Designing a minibinder for an SH3 domain-containing protein

The target, an SH3 domain-containing protein from Alphaproteobacteria, or possibly one domain of it: MQVIVIEGHSASYADPVSVNAGDPVILTEKADEWDGHTWLWAEGLDGKVGWVPDAIVENRGGRWHANRDYSAAELTCARNEILIVVEETHGWAWCRSAAGDEGWVPLRNLAPYNP

The starting design, a minibinder of 91 residues: MSEREILEKAKELIRSNSEKLRKKYPDEEASEIIDEALSASSLEELKEAVQRAARTGKVKELRWFIPPPGRTFMEVLEKRLKSPEFQKLLQ

A model of the two together, with the target as the first chain:
């Protein structure tokens, strides 16, 4: 599925948090709220940190684990760039550029592209 | 709010808490990060200091200036500057 970037997006981090399903995750006590979604500050097994959606973690016996594979990587992209959408969730699209780079782009920055 | 106004308000918030932060994080790298933030002349320079704090685990209070995916540094700064409850977290 192809989309066109109607507003550019710049990745916030060079090396964001990434986790695999079942990985332990270290969380802080605080959460942040954006657009009705809850984000948690998380540290993965490799020590990388970042905001993750609350939906990707679960507490089992007092310990937090990832319930699915998740990467916080964002795709830096420019207005008018054409991207392939692989997955959509929580107002975001996991996109692939023509150069082969991948990452999250907000859905509000994208429009359908039908050449 | 203008980019300049946001930058100066964010720096003043950090400055007003800097003595406490330097006591809490007495090591040289933490001090360097605080100095870098206070000397920033652009949002990009301030962003670099904040990202360094996050990567190193120094001055953990600055993690609140890191935007979640899909938000800009300017947007997160505006949100924090308008939140009295957040400003207490720096204390």
């Amino acid at each position: 599925m192809q989309v066109i970037v109607i507003e550019g997006h710049s990745a916030s981090y060079a090396d964001p948090v990434s986790v695999n399903a079942g990985d332990p995750v270290i969380l802080t006590e605080k959460a942040d709220e954006w657009d009705g979604h809850t984000w948690l500050w998380a540290e993965g097994l490799d020590g990388k940190v970042g905001w993750v959606p609350d939906a990707i973690v679960e507490n089992r016996g007092g310990r937090w684990h990832a319930n699915r594979d998740y990467s916080a990587a964002e795709l830096t992209c420019a207005r008018n760039e054409i991207l392939i959408v692989v997955e959509e969730t929580h107002g975001w699209a996991w996109c692939r550029s023509a150069a082969g780079d991948e990452g999250w782009v907000p859905l509000r920055n994208l429009a359908p592209y039908n050449p | 709010m203008s980019e300049r106004e946001i930058l100066e308000k964010a720096k003043e918030l950090i400055r007003s808490n800097s003595e406490k932060l330097r006591k809490k994080y007495p090591d040289e790298e933490a001090s360097e990060i605080i100095d870098e933030a206070l000397s920033a002349s652009s949002l990009e320079e301030l962003k670099e200091a904040v990202q360094r704090a996050a990567r190193t685990g120094k001055v953990k209070e600055l993690r609140w200036f890191i935007p979640p995916p899909g938000r800009t540094f300017m947007e997160v700064l505006e949100k924090r500057l308008k939140s009295p409850e957040f400003q207490k977290l720096l204390q």

The site on the target is rich in aromatic residues, including Tyr13, Trp34, Trp39, Trp41, Trp51, Trp92 and Trp104, with charges supplied by Lys30, Asp32, Asp35 and Glu74, among others. The binder lays a proline-rich loop across it, supported by helices 3, 4 and 5. All structures and outcomes here are computed, and none has been tested experimentally.

Every change is in the binder. Each mutant is made from and compared with the current lead, the best design so far.

What happens with phenylalanine in place of Arg63, glutamate in place of Gly70 and glutamine in place of Lys79?

Result: Predicted binding is greatly reduced, and the mutant cannot be placed reliably. In the lead, Arg63 touches target Trp41, the Gly70 backbone hydrogen-bonds to target Glu74 and Arg108, and Lys79 forms a salt bridge with target Asp32. A more negative binder may suit this acidic site poorly, but no single change can be blamed.

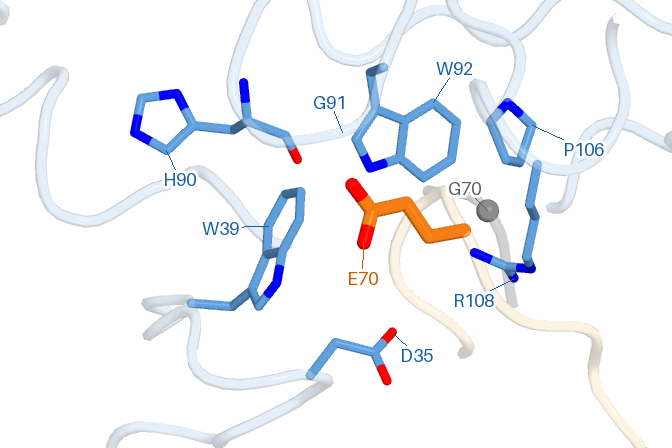
Glutamate in place of Gly70, overlaid on the lead's pose, with the old residue gray, the new one orange and target residues, including Trp92 and Arg108, blue. Only one of the repeated predictions is pictured each time, with dashes for its possible hydrogen bonds; the text goes by what most predictions agree on, which may be fewer bonds.

How does leucine in place of Ile66, in the loop, fare?

Result: Predicted binding is reduced. Ile66 lies against target Tyr13 and Trp41 while its backbone hydrogen-bonds to target Trp51. Leucine is the same size but branches farther from the backbone, so shape may matter, although the mutant's pose is too uncertain to show how.

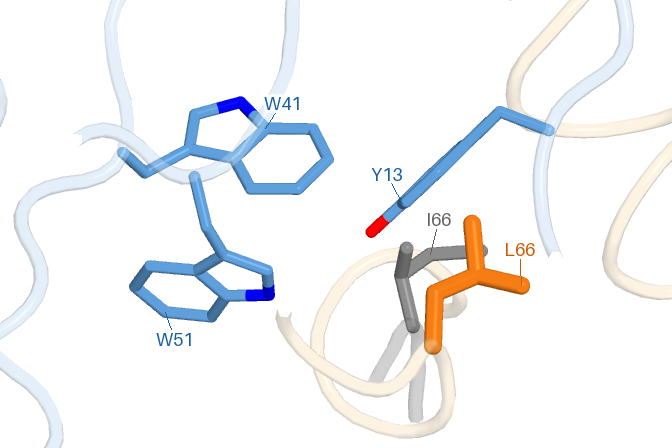
Leucine in place of Ile66, with target Tyr13, Trp41 and Trp51.

What about alanine in place of Arg63 with isoleucine in place of Pro69?

Result: The pair sharply reduces predicted binding, leaving no dependable pose. Arg63 had rested on target Trp41, and Pro69 among target Trp39, Glu74 and Trp92. Proline restrains the backbone and fits well against aromatic rings, so its loss is a plausible cause.

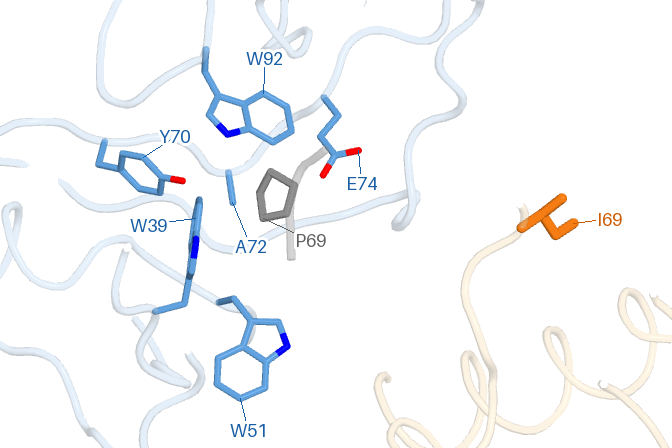
Isoleucine in place of Pro69, overlaid on the lead's pose near target Trp39, Glu74 and Trp92.

What follows from lysine in place of Gln51, alanine in place of Pro68 and histidine in place of Arg80?

Result: Predicted binding is much reduced, and the binder's position becomes unclear. In the lead, Gln51 meets target Ser12 and Tyr13, Pro68 nestles among target Trp34, Trp39 and Trp51, and Arg80 pairs with target Asp32. Disturbing any of these could contribute.

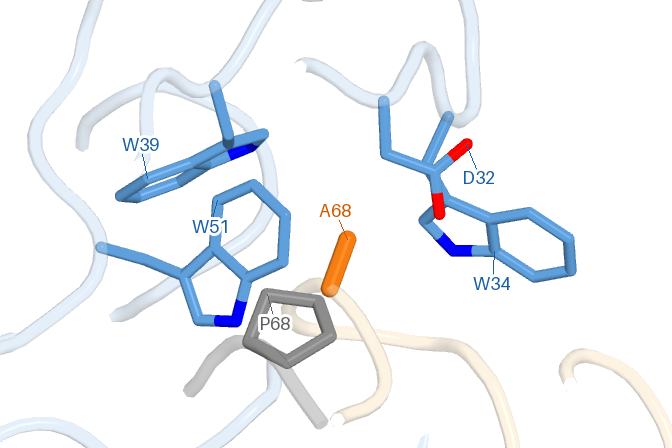
Alanine in place of Pro68, with target Trp34, Trp39 and Trp51.

What does alanine in place of Arg63, in helix 4, do alone?

Result: Predicted binding is improved, and this mutant becomes the current lead. Alanine still touches target Trp41, while helix 3 resettles: binder Lys47 reaches target Tyr13, Gln51 moves its hydrogen bond from the backbone of target Ser12 to that of Ala14, and Ala54 gains a backbone hydrogen bond with target Val49. Binder Ala54 and Ile66 leave Trp41. Arginine's bulk or charge may have been awkward here, and the earlier loss with Ala63 and Ile69 together now points to Ile69.

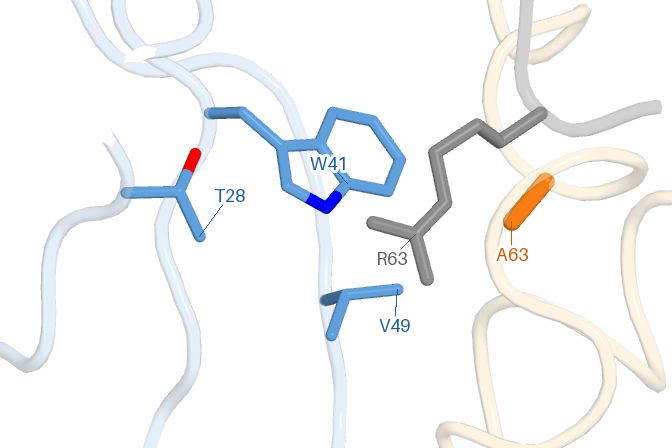
Alanine in place of Arg63, with target Thr28, Trp41 and Val49.

How does this lead respond to glutamate in place of Lys60, in helix 4, and isoleucine in place of Pro69?

Result: Predicted binding is greatly reduced. The charge reversal trades a salt bridge with target Glu43 for one with target Lys30. Isoleucine keeps proline's neighbours, now target Trp39, Ala72, Trp92 and Trp104, but the pose shifts and helix 3 loses its newly gained contacts.

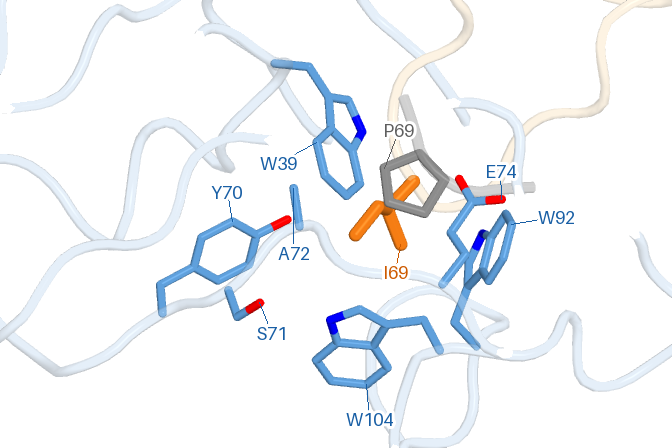
Isoleucine in place of Pro69, with target Trp39, Ala72, Trp92 and Trp104.

What if the loop carries phenylalanine in place of Ile66?

Result: This strongly reduces predicted binding. The ring keeps the contact with target Tyr13 and also reaches target Ser12, and the backbone hydrogen bond to target Trp51 remains. These contacts do not explain the loss.

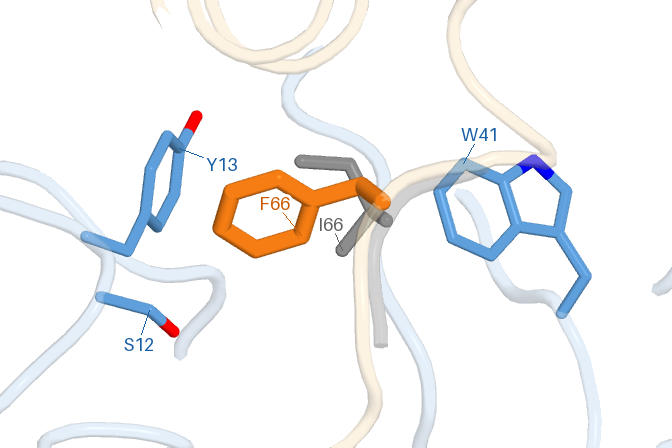
Phenylalanine in place of Ile66, with target Ser12, Tyr13 and Trp41.

What comes of tyrosine in place of Arg80, in helix 5?

Result: Predicted binding is reduced. Tyrosine touches and hydrogen-bonds to target Asp32 but, being neutral, cannot keep arginine's salt bridge. That seems to outweigh new contacts between binder Gln51 and target Ser12, and between binder Phe86 and target Lys30.

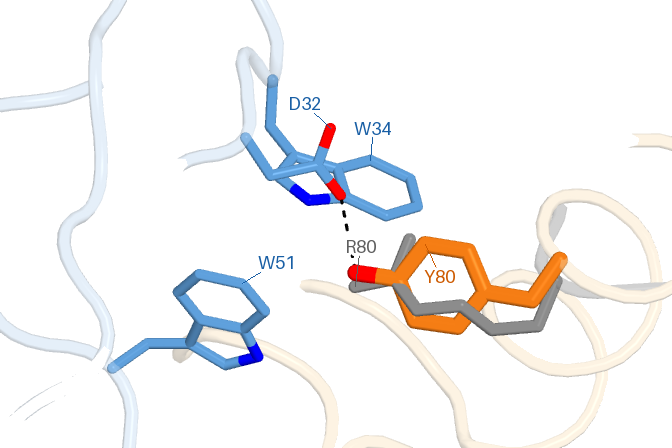
Tyrosine in place of Arg80, with target Asp32, Trp34 and Trp51.

How do glutamate in place of Lys60, phenylalanine in place of Trp64 and lysine in place of Met74 act together?

Result: They reduce predicted binding. Position 60 gives up its salt bridge with target Glu43 to hydrogen-bond with target Trp41. Phe64 still meets target Lys30 and Trp41, though with a smaller ring, and neither residue at binder position 74 has a lasting target contact. The separate effects are unresolved.

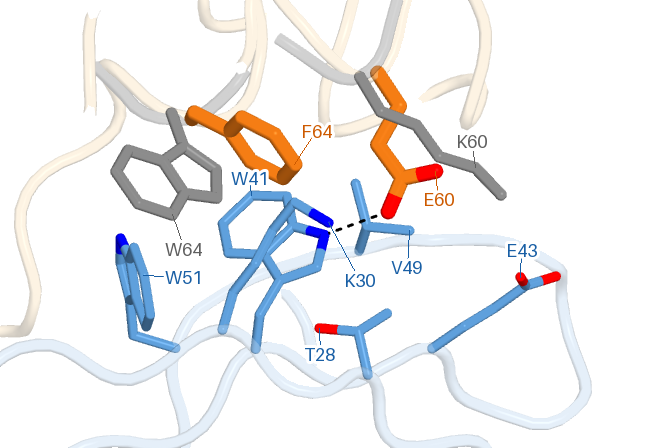
Phenylalanine in place of Trp64 and glutamate in place of Lys60, with target Lys30, Trp41 and Glu43.

What is the effect of histidine in place of Lys79, in helix 5?

Result: Predicted binding is reduced. Histidine stays against target Trp34, but the salt bridge with target Asp32 becomes a hydrogen bond, and the link to the backbone of target Glu33 disappears. As at position 80, this acidic patch appears to prefer a long, positive side chain.

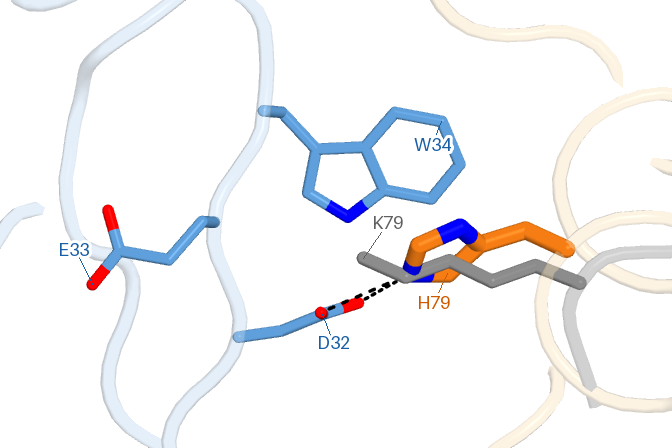
Histidine in place of Lys79, with target Asp32, Glu33 and Trp34.

And lysine in place of Gln51, in helix 3?

Result: The mutant has reduced predicted binding. Lysine still lies along target Tyr13 but lacks glutamine's hydrogen bond to the backbone of target Ala14, and binder Lys60 parts from target Glu43. An amide, able both to donate and accept hydrogen bonds, may better match this stretch of backbone.

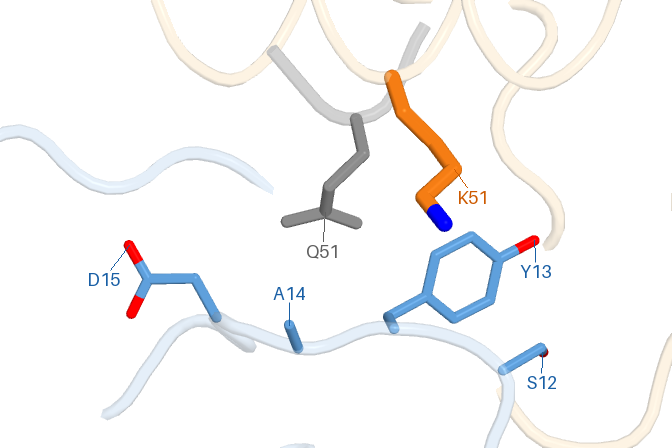
Lysine in place of Gln51, with target Ser12, Tyr13 and Ala14.

What happens when phenylalanine in place of Ile66 is combined with isoleucine in place of Pro69?

Result: Predicted binding is reduced. Both loop positions keep their partners, while binder Gln51 loses its hydrogen bond to target Ala14. The contacts leave open why the loss is smaller than with Phe66 alone.

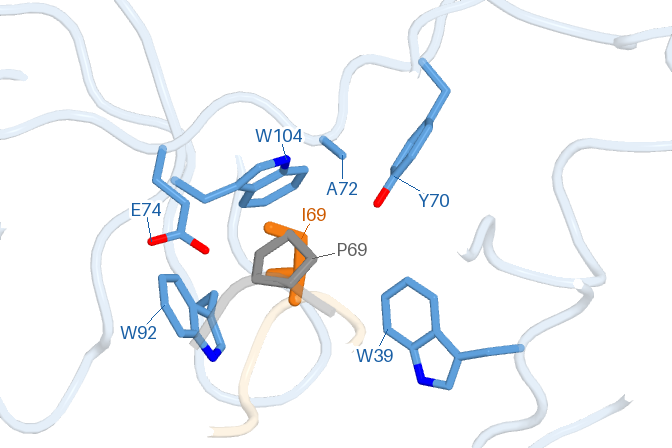
Isoleucine in place of Pro69, with target Trp39, Trp92 and Trp104.

What about glutamate in place of Ala63, valine in place of Gly70 and isoleucine in place of Leu89?

Result: Predicted binding is improved, and all three changes pass into the current lead. Glu63 forms a salt bridge with target Lys30 and a hydrogen bond with target Trp41; that nearby lysine may also explain why alanine did better than arginine. Val70 trades glycine's backbone hydrogen bonds to target Glu74 and Arg108 for nonpolar contact with target Trp92. Ile89, in helix 6, loses leucine's contact with Lys30.

Elsewhere, binder Gln51 returns from target Ala14 to Ser12, Ala54 moves from target Val49 back to Trp41, Trp64 reaches target Ala31, and Lys60 releases target Glu43. Glu63 and Val70 are both plausible contributors, but neither is tested alone.

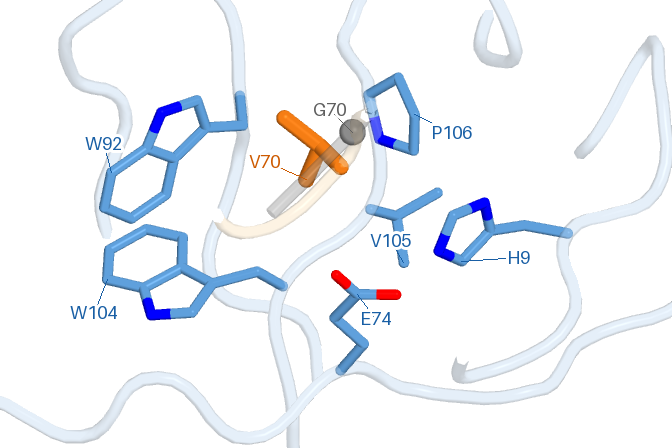
Valine in place of Gly70, with target Glu74, Trp92 and Trp104.

How does tryptophan in place of Lys47, in helix 3, fare?

Result: Predicted binding is sharply reduced, and no trustworthy pose emerges. Lys47 only grazes target Ser12 in this lead, so lost contacts explain little. The bulky ring may be hard to accommodate at this edge.

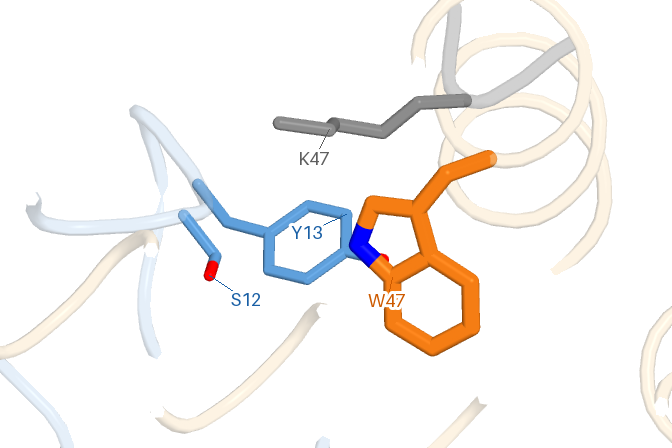
Tryptophan in place of Lys47, overlaid on the lead's pose beside target Ser12 and Tyr13.

What of asparagine in place of Lys47 with proline in place of Glu75?

Result: The pair greatly reduces predicted binding and leaves the pose uncertain. Both original residues are peripheral, with Glu75 just brushing target Trp34. Proline lacks the backbone hydrogen a helix uses and could distort helix 5, though losing Lys47 may matter too.

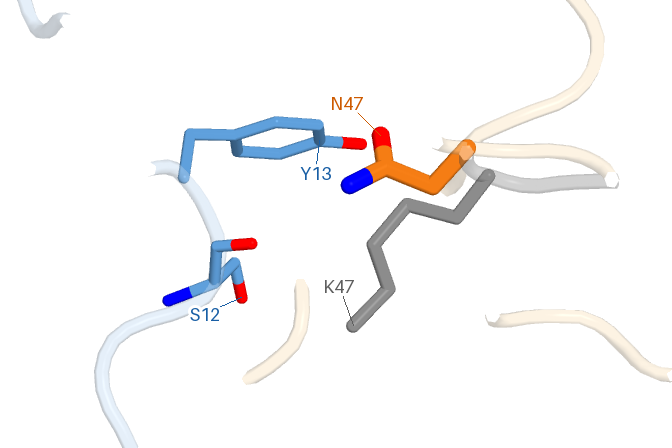
Asparagine in place of Lys47, overlaid on the lead's pose beside target Ser12 and Tyr13.

What do valine in place of Ala54, in helix 3, and phenylalanine in place of Ile66 do together?

Result: They improve predicted binding, and the mutant becomes the current lead. Both larger side chains touch target Trp41, as their predecessors did, and Phe66 retains target Tyr13 and the backbone hydrogen bond to target Trp51. Binder Gln51 loses its hydrogen bond to target Ser12.

Phe66 was unfavorable in an earlier lead, where position 66 did not reach Trp41. It may now help fill the space around that ring, but the gain could also come from Val54. A change's effect can depend on its surroundings.

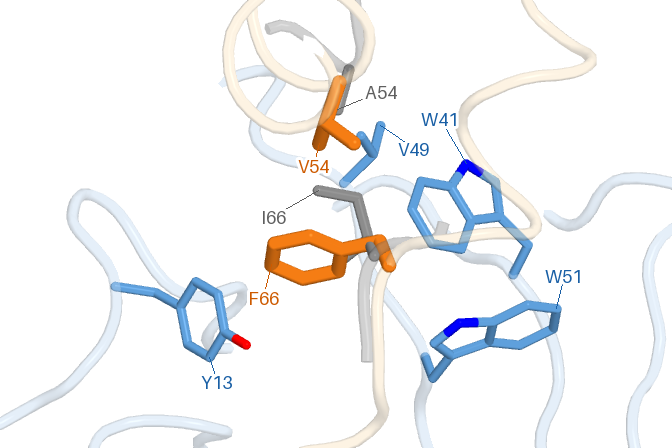
Phenylalanine in place of Ile66 and valine in place of Ala54, with target Tyr13, Trp41, Val49 and Trp51.

What follows from alanine in place of Glu63, phenylalanine in place of Trp64 and isoleucine in place of Pro69?

Result: Predicted binding is much reduced, with no clear placement of the binder. Alanine cannot make glutamate's polar links to target Lys30 and Trp41. The other changes shrink the ring lying against target Lys30, Ala31 and Trp51, and remove the proline beside target Trp39, Ala72 and Trp104.

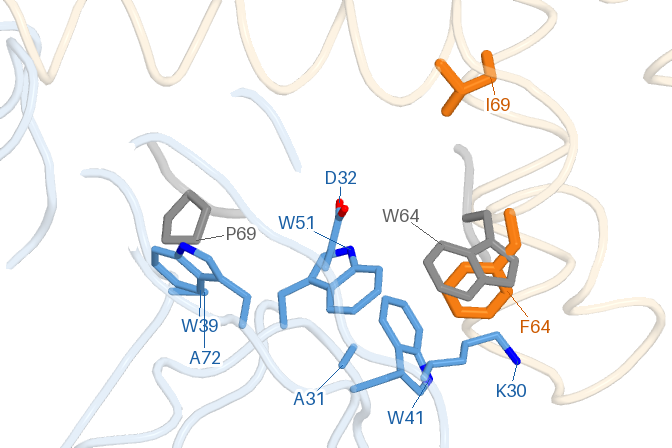
Phenylalanine in place of Trp64 and isoleucine in place of Pro69, overlaid on the lead's pose near target Lys30, Trp39 and Trp51.

What about just alanine in place of Glu63 and phenylalanine in place of Trp64?

Result: Even with Pro69 retained, predicted binding is greatly reduced and the pose is unreliable. The hold of helix 4 around target Lys30 therefore seems important, whether through Glu63, Trp64 or both.

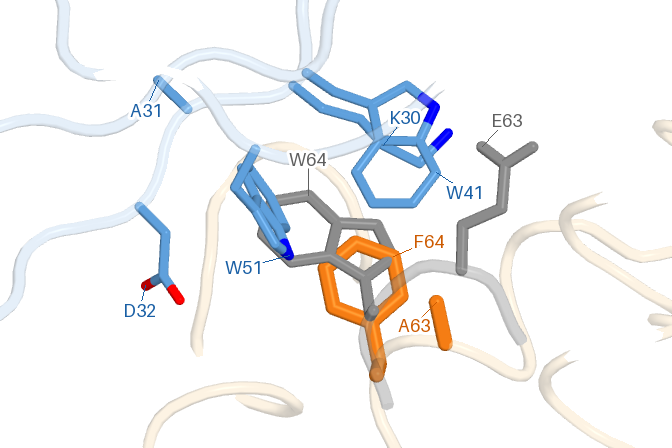
Phenylalanine in place of Trp64 and alanine in place of Glu63, overlaid on the lead's pose near target Lys30, Trp41 and Trp51.

How does the lead respond to glutamate in place of Lys60, phenylalanine in place of Trp64 and isoleucine in place of Pro69?

Result: Predicted binding is strongly reduced, and the binder cannot be positioned with confidence. Lys60 only skims target Lys30, whereas Trp64 and Pro69 sit against target Trp51 and Trp39 respectively. That makes their replacement the likelier cause, though the charge reversal may contribute.

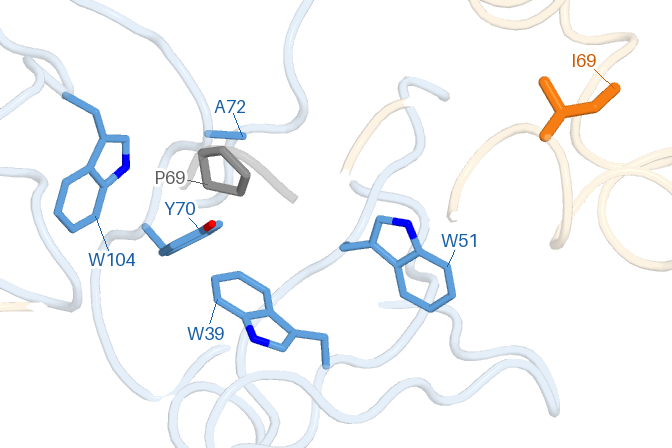
Isoleucine in place of Pro69, overlaid on the lead's pose near target Trp39, Ala72 and Trp104.

The best design overall carries Val54, Glu63, Phe66, Val70 and Ile89. Its predicted binding is greatly improved over the start, and its interface is modelled with confidence.

Its sequence: MSEREILEKAKELIRSNSEKLRKKYPDEEASEIIDEALSASSLEELKEAVQRAVRTGKVKELEWFFPPPVRTFMEVLEKRLKSPEFQKILQ

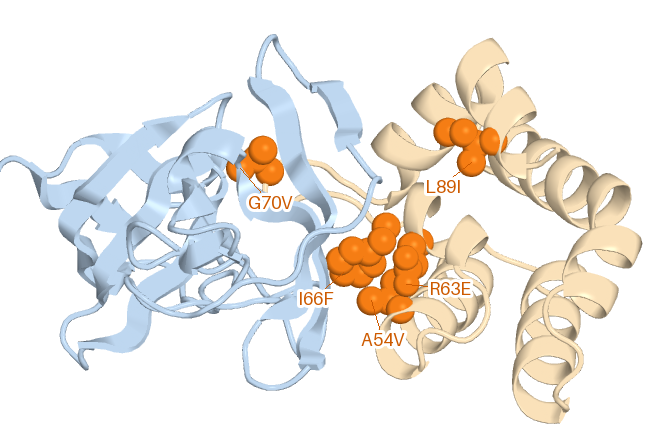
The whole final complex, with the target pale blue, the binder pale orange and side chains that differ from the start as orange spheres.

For this target, the predictions favor a proline-rich, largely nonpolar loop spread over the aromatic site. Binder Pro67 meets target Tyr13, Pro68 sits among target Trp34, Trp39 and Trp51, and Pro69 and Val70 together cover target Trp39, Trp92 and Trp104. Hydrophobic side chains at binder positions 54 and 66 lie against target Trp41, with Phe66 favored only alongside Val54 in the later background.

Around this core, they favor matched polar chemistry. Binder Glu63 and the large ring of Trp64 engage target Lys30, Arg71 pairs with target Asp35, and the positive Lys79 and Arg80 pair with target Asp32. Binder Lys47 and Gln51 flank target Tyr13.

The predictions argue against neutral replacements at binder positions 79 and 80, arginine at 63, lysine at 51, leucine at 66 and tryptophan at 47. Every mutant that replaces Trp64, Pro68 or Pro69, or puts proline in helix 5, also has reduced predicted binding, although these changes appear only in combination with others.